Q: How does a nanobody hold on to a site that mixes nonpolar side chains, which favor being buried, with histidines and backbone groups, which need hydrogen-bond partners once water is displaced? The target is a STAS/SEC14 domain-containing protein from Gammaproteobacteria, possibly just one domain of it.

Target sequence: MQKRQTKAYQIQQIDQVLWVQVFGVSTLLGTEEYVRDFRTLVAPATAKPWAVVLDIRQWQPSPAQALELLKQNSVWAIANNLHHVELLLPTDELLTWQYLKATEVQKPAYLTRHIAEDEASARQFLQAAGYLKGAD

Starting nanobody: DVQLQESGGGLVQAGGSLRLSCAASGSISSFDIMGWWRQAPGKEREFVARINTSGYSYLADSVKGRFTISIDSAENTLALQMNRLKPEDTAVYYCFAFNSNVYWGQGTQVTVSS

Predicted structure:
Amino acid sequence: MQKRQTKAYQIQQIDQVLWVQVFGVSTLLGTEEYVRDFRTLVAPATAKPWAVVLDIRQWQPSPAQALELLKQNSVWAIANNLHHVELLLPTDELLTWQYLKATEVQKPAYLTRHIAEDEASARQFLQAAGYLKGAD
Amino acid sequence: DVQLQESGGGLVQAGGSLRLSCAASGSISSFDIMGWWRQAPGKEREFVARINTSGYSYLADSVKGRFTISIDSAENTLALQMNRLKPEDTAVYYCFAFNSNVYWGQGTQVTVSS
């Protein structure tokens, strides 16, 4: 399965990139489903360095238990060859702070993270760094 | 405005070695990632190697064990050491650098003869 779409999120694996867009309110059950889909879709890429694009511009406030699952998923992703993160952040400062605190983990030397202005600039980096085969 | 310039290309016999350099007009320490791509005649560009500011490097499977990527902070250059060259390594080699923007060099030709 290379793509999963629900009312709350869309996840797609292309080359060595996992594209994630989150739209909805994160309940604990919804976050558990999201994490399972996340890990299932990225599994073919985890043998080599991969990158994630996290588009959370429409992400909704989450309860503490859901945030803990997101943090645990960040730890899992790093342990499974995640080397780069492109973040598209909401304009709301509280939501941005909530997400950044939820994903605050110790970063190994190979991990890089960029706050992307838009999807096009994220794609430029991912192509240049060799995560996407891409045309240009 | 950052400018990148490759050097060190040339003609070499199979089994030989070359060292490519990429000089940057600004401080090389300002980049998050630097690396190399190559393009053989009639083929699409191929990723070769990247290195981050922590010194962690990643090389394509086709060149692992033969190529090494490094940064020389004192000379403000990125280097690609290419050993045990094969005819299939013949290509134009481009350096790139990224901070908030992607910068590309103009390329240097490497030709490996049998």

A: It has to match a varied surface. The target presents a helix bearing Gln124, Phe125, Ala128 and Ala129, a strand bearing Thr112 and His114, and loops that include Tyr110 and Tyr131. The nanobody meets these with all three CDR loops and part of its framework. Numbering runs sequentially along each chain, not by an antibody scheme.

All structures here are models, and every effect on binding is predicted from them rather than measured. Each round is compared with the baseline, the best design up to that point.

Q: What does p.Asn99Leu do in the nanobody's CDR3?

A: It gives a predicted gain and becomes the baseline. Neither the amide of Asn99 nor the hydrocarbon side chain of Leu99 keeps a steady contact with the target. In CDR2, the binder's Asn52 newly rests against target Thr112. A small adjustment of the loops could be responsible, but the contacts do not really explain the gain.

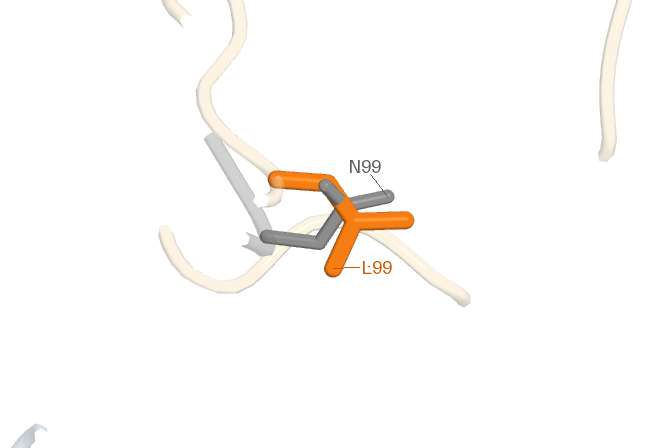
The p.Asn99Leu site has no target residue near enough to draw; close-ups show old side chains in gray, new ones in orange and target residues in blue. The close-ups each come from a single predicted structure, whose polar contacts are dashed; a bond that most other predictions lack is treated as absent in the text.

Q: How about p.Asp32Glu in CDR1 with p.Ser100Arg in CDR3?

A: Predicted binding is about the same, so the baseline stays. Asp32 lies against target His114 and hydrogen-bonds to it, whereas the longer Glu32 only grazes Arg113 and His114. Ser100 brushes target Gln124, and Arg100 finds no lasting partner. Giving up the hydrogen bond at no evident cost suggests that it contributes little, although the mutations could offset each other.

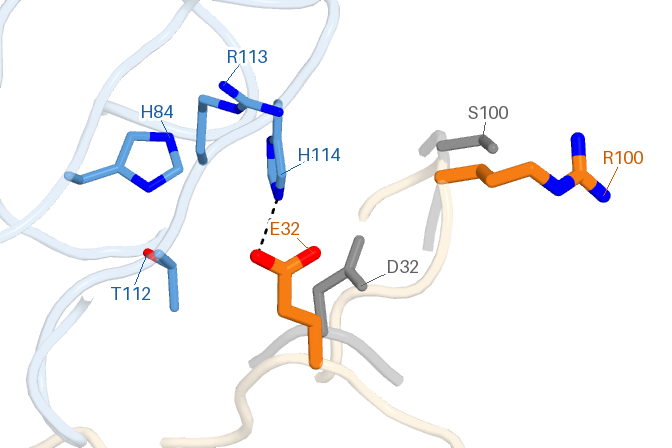
The mutations p.Asp32Glu and p.Ser100Arg, with target His84, Thr112, Arg113 and His114.

Q: What happens with p.Ile33Leu in CDR1?

A: The prediction is essentially unchanged, and Ile33 is retained. Isoleucine sits against target Phe125; leucine does too, and also reaches Ala129. The two are equally large and nonpolar, so either seems able to cover this part of the helix.

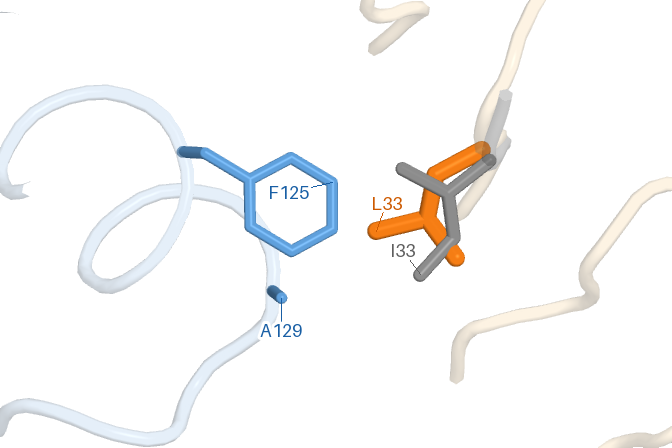
The mutation p.Ile33Leu beside target Phe125 and Ala129.

Q: And p.Arg50Ser in CDR2 together with p.Phe98Tyr in CDR3?

A: The pair brings a large predicted loss and is dropped. In the baseline, Arg50 hydrogen-bonds to the backbone of target Ala129 and to Tyr131, while lying against both. Phe98 contacts target His114 and Phe125. The variant cannot be placed reliably on the target, so its contacts are unknown. Serine is probably too short to replace arginine's bonds, and tyrosine adds a hydroxyl that needs room and a partner. Either could be at fault.

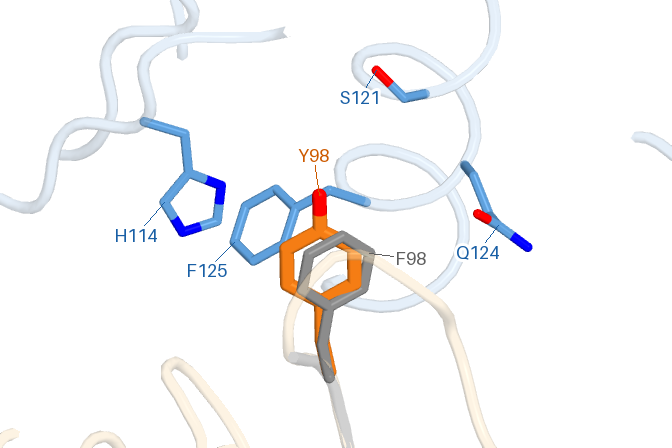
The mutation p.Phe98Tyr, with the variant laid onto the earlier design's pose, near target His114, Ser121, Gln124 and Phe125.

Q: What comes of p.Ile28Val and p.Asp32Ile, both in CDR1?

A: A predicted gain, and both mutations enter the baseline. Position 28 has no stable contact with the target as either residue. At 32, aspartate's hydrogen bond to His114 gives way to isoleucine nestling against target Thr112, His114 and Phe125.

Burying a charged carboxylate is costly, whereas a branched hydrocarbon can comfortably cover a threonine methyl group and the faces of rings. That makes Ile32 the likelier contributor, and fits the absence of a gain with glutamate, but it is not separated from Val28.

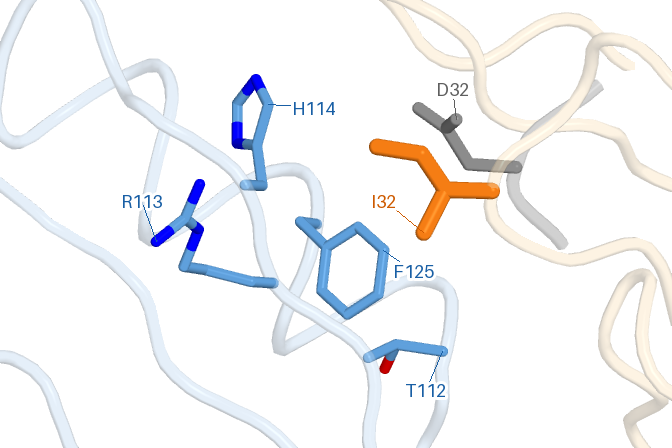
The mutation p.Asp32Ile among target Thr112, Arg113, His114 and Phe125.

Q: What is the effect of p.Phe98Gly with p.Leu99Ile in CDR3?

A: They produce a predicted gain and are carried forward together. Phe98 presses against target His114, Gln124 and Phe125, while Gly98 only skims Phe125. Leu99 lightly touches His114, and Ile99 lightly touches both His114 and Phe125.

More changes around them. The backbone of the binder's Ser100 now hydrogen-bonds to His114, Ile33 trades contact with Ala129 for Thr112, and Phe96 reaches Ala129, while Val102 leaves Gln124. One reading is that removing the ring, and adding glycine's flexibility, lets CDR3 settle into a better fit. This round alone cannot divide the credit.

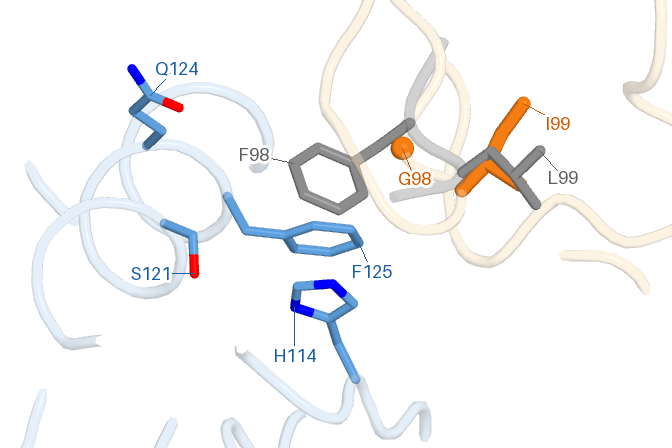
The mutations p.Phe98Gly and p.Leu99Ile, with target His114, Ser121, Gln124 and Phe125.

Q: Where does p.Ile99Val lead?

A: To no appreciable predicted change, so Ile99 stays. Valine is one carbon smaller and makes the same glancing contact with target His114 and Phe125. That extra carbon apparently does little at the edge of the interface.

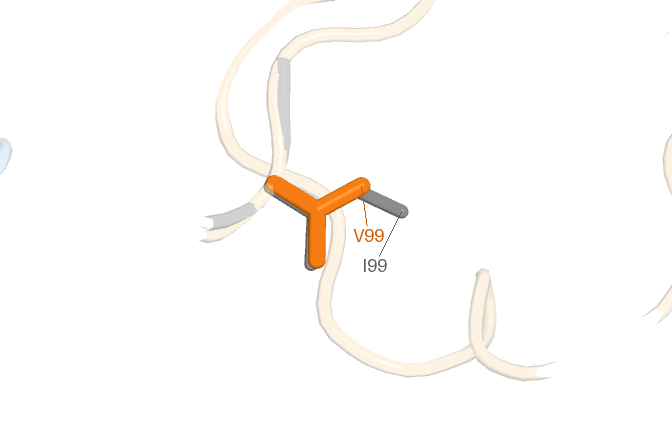
The p.Ile99Val site, with no target residue close enough to be drawn.

Q: What about p.Phe96Gln and p.Val102Ile, at either end of CDR3?

A: The result is a large predicted loss, and neither is kept. Phe96 covers target Ala128 and Ala129, and Val102 lies against Phe125 and Ala128. No dependable binding arrangement emerges for the variant. Alanines expose a low, nonpolar stretch of helix that should suit an aromatic ring better than a polar amide, so Gln96 is a reasonable suspect. Crowding by the larger Ile102 is also possible.

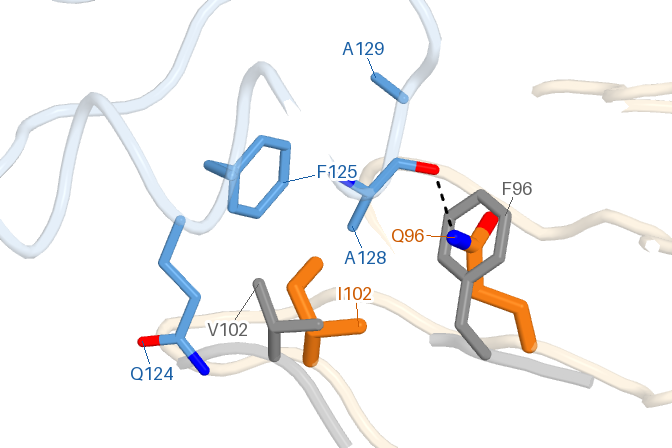
The mutations p.Val102Ile and p.Phe96Gln, with target Gln124, Phe125, Ala128 and Ala129.

Q: How does the design fare with p.Tyr56Met in CDR2 and p.Gly98Glu in CDR3?

A: It suffers a large predicted loss, leaving the baseline as it is. Tyr56 normally leans on target His83 and Tyr110, and Gly98 sits just within reach of Phe125. The variant's position on the target is too uncertain to assign contacts. Methionine gives up a flat ring and glutamate brings charge toward a nonpolar patch, but their effects cannot be told apart here.

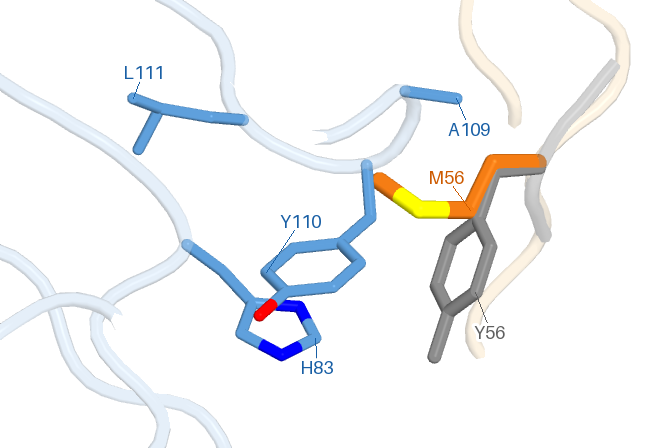
The mutation p.Tyr56Met, with the variant laid onto the earlier design's pose, near target His83, Ala109, Tyr110 and Leu111.

Q: And p.Gly98Glu by itself?

A: Alone, it also causes a large predicted loss and is discarded. Glu98 makes more contact than glycine, lying against target Phe125 and hydrogen-bonding to the backbone of Ala129. However, the binder's Ile33 loses Thr112 and Phe125, and the Ser100 backbone loses its bond to His114.

The side chain seems to win its contacts by displacing its neighbors, and probably pays for burying a charge too. This mutation could account for the previous round's loss without any help from Met56.

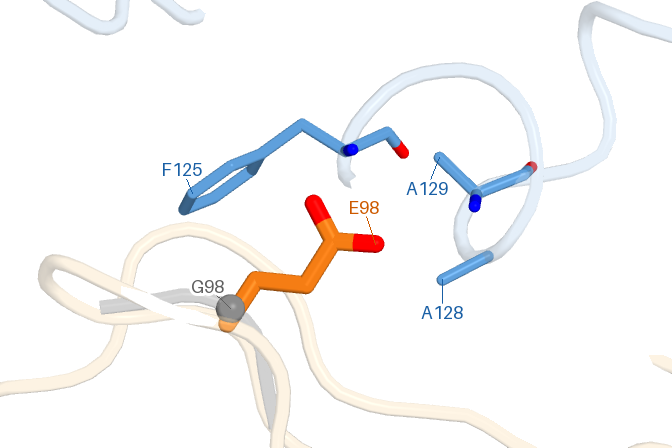
The mutation p.Gly98Glu beside target Phe125, Ala128 and Ala129.

Q: What follows from p.Arg50Val with p.Ile99Met?

A: A large loss is predicted, and the pair is set aside. Arg50 hydrogen-bonds to target Tyr131 and the Ala129 backbone, while Ile99 has only marginal contact with His114 and Phe125. The modelling yields no trustworthy complex for the variant. Valine has neither arginine's reach nor its hydrogen-bond donors, which points toward position 50, though Met99 is not cleared.

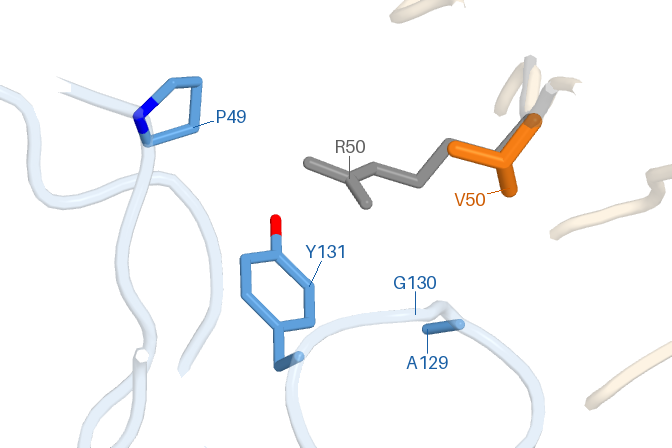
The mutation p.Arg50Val, with the variant laid onto the earlier design's pose, near target Pro49, Ala129, Gly130 and Tyr131.

Q: What does p.Ser100Arg do alone on this baseline?

A: Predicted binding holds level, and Ser100 remains. The hydrogen bond to target His114 survives, as it comes from the binder's backbone. Arg100 adds a salt bridge to target Glu117, but such pairs often yield little when water competes for both charges, and that may apply here.

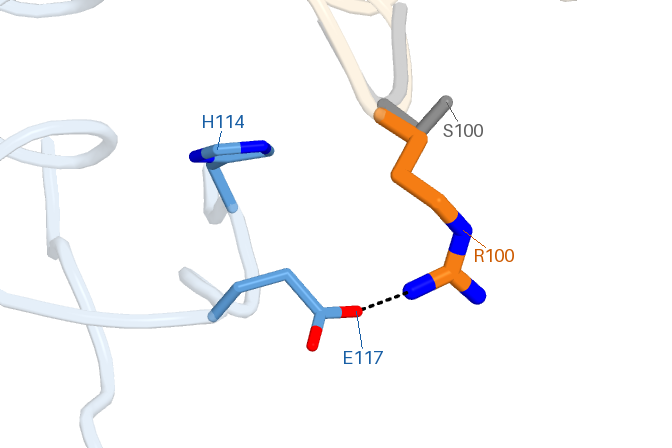
The mutation p.Ser100Arg, with target His114 and Glu117.

Q: How do p.Arg50Thr and p.Tyr56Gly, both in CDR2, turn out?

A: Together they give a large predicted loss and are not adopted. They remove the arginine that bonds to target Ala129 and Tyr131, along with the ring that rests on His83 and Tyr110. No convincing docked structure remains. Every replacement of Arg50 so far accompanies a large loss, which suggests an anchoring role, but each comes with a second mutation.

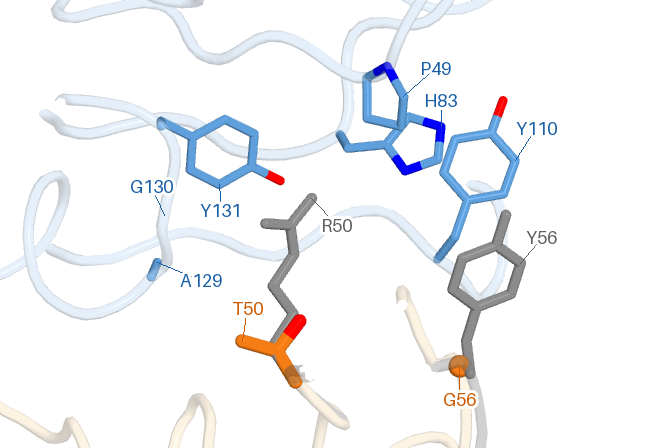
The mutations p.Arg50Thr and p.Tyr56Gly, with the variant laid onto the earlier design's pose, near target Pro49, His83, Tyr110, Ala129, Gly130 and Tyr131.

Q: What about combining p.Ile33Leu with p.Gly98Phe?

A: That combination shows a large predicted loss, so the baseline stands. Leu33 keeps target Phe125 but exchanges Thr112 for Ala129. Phe98 regains its contacts with His114, Gln124 and Phe125. Meanwhile, the Ser100 backbone bond to His114 disappears, Phe96 leaves Ala129, and Val102 leaves Phe125.

Much of the rearrangement that arrived with Gly98 is thus reversed. Since Leu33 is neutral on an earlier baseline, the ring is the likelier cause. Phenylalanine and glutamate differ chemically, yet both coincide with losing the same backbone bond, which suggests that space matters at 98.

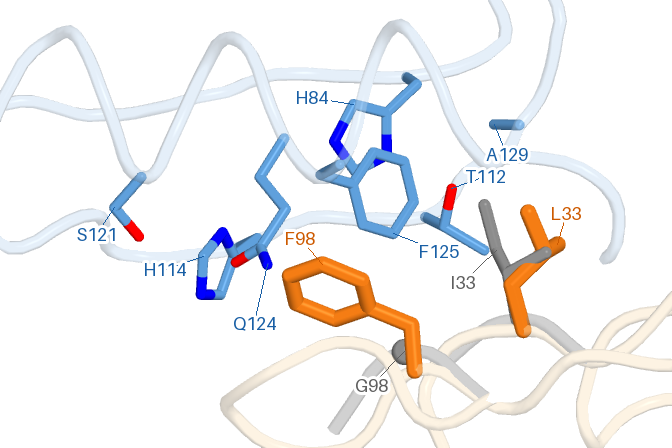
The mutations p.Ile33Leu and p.Gly98Phe, with target His84, Thr112, His114, Ser121, Gln124, Phe125 and Ala129.

Q: What does p.Ile99Thr change?

A: Very little in the prediction, and isoleucine is kept. Threonine has the same branching but carries a hydroxyl, and it brushes target His114 and Phe125 just as isoleucine does. On this baseline, position 99 apparently need not be strictly nonpolar.

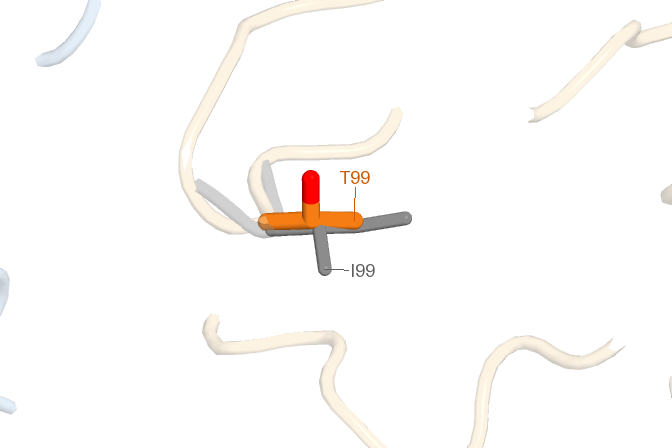
The p.Ile99Thr site, where no target residue lies close enough to be drawn.

Q: And p.Tyr56Ile in CDR2?

A: It comes out about even in predicted binding, so Tyr56 stays. Tyrosine contacts target His83 and Tyr110, whereas isoleucine contacts Ala109 and Tyr110. The binder's Ser54 also loses its hydrogen bond to the Ala109 backbone. An aromatic ring seems dispensable here, perhaps because another sizeable nonpolar group still covers Tyr110.

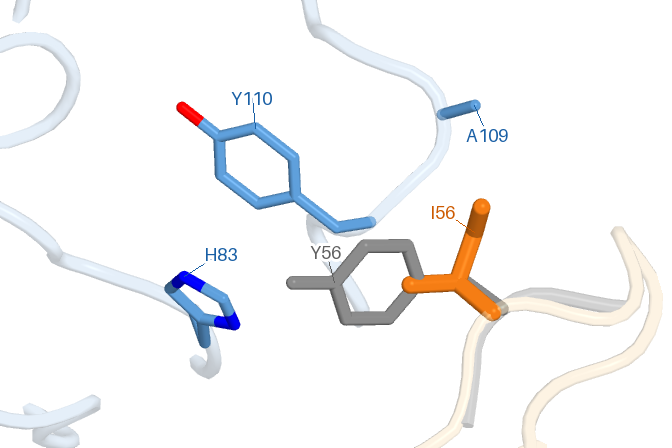
The mutation p.Tyr56Ile beside target His83, Ala109 and Tyr110.

Q: Which design is best overall?

A: The one established in round six, which differs from the start by p.Ile28Val, p.Asp32Ile, p.Phe98Gly and p.Asn99Ile. It shows a large predicted gain over the starting nanobody, and its interface is modelled with confidence.

Final sequence: DVQLQESGGGLVQAGGSLRLSCAASGSVSSFIIMGWWRQAPGKEREFVARINTSGYSYLADSVKGRFTISIDSAENTLALQMNRLKPEDTAVYYCFAGISNVYWGQGTQVTVSS

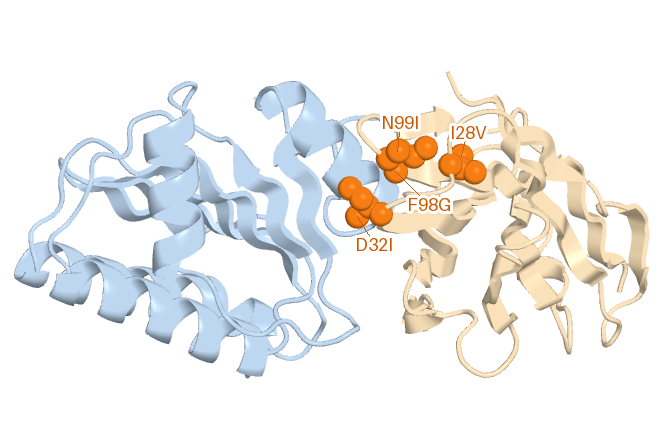
The whole final complex, with the target pale blue, the binder pale orange and side chains that differ from the start as orange spheres.

Q: What does this target want from a binder?

A: The predictions favor nonpolar cover for the target's helix and neighboring strand. Binder Ile32 and Ile33 lie over Thr112 and Phe125, while Phe96, Val102 and Trp104 gather around Ala128. Glycine is favored at 98, apparently leaving room for the backbone at 100 to bond to His114.

They also favor keeping Arg50, whose long side chain hydrogen-bonds to target Ala129 and Tyr131, although its role is never isolated. In the framework, Trp37 bonds to the Ala128 backbone, Phe47 covers Ala129 and Gly130, and Asp61 pairs with Lys48; these binder positions are untested. There is latitude at 56 for tyrosine or isoleucine, at 99 for isoleucine, valine or threonine, and at 100 for serine or arginine.

The things to avoid are bulk or charge at 98, short side chains at 50 and, more tentatively, a polar residue at 96. An added contact is not worth having if it pushes the neighboring residues off the target.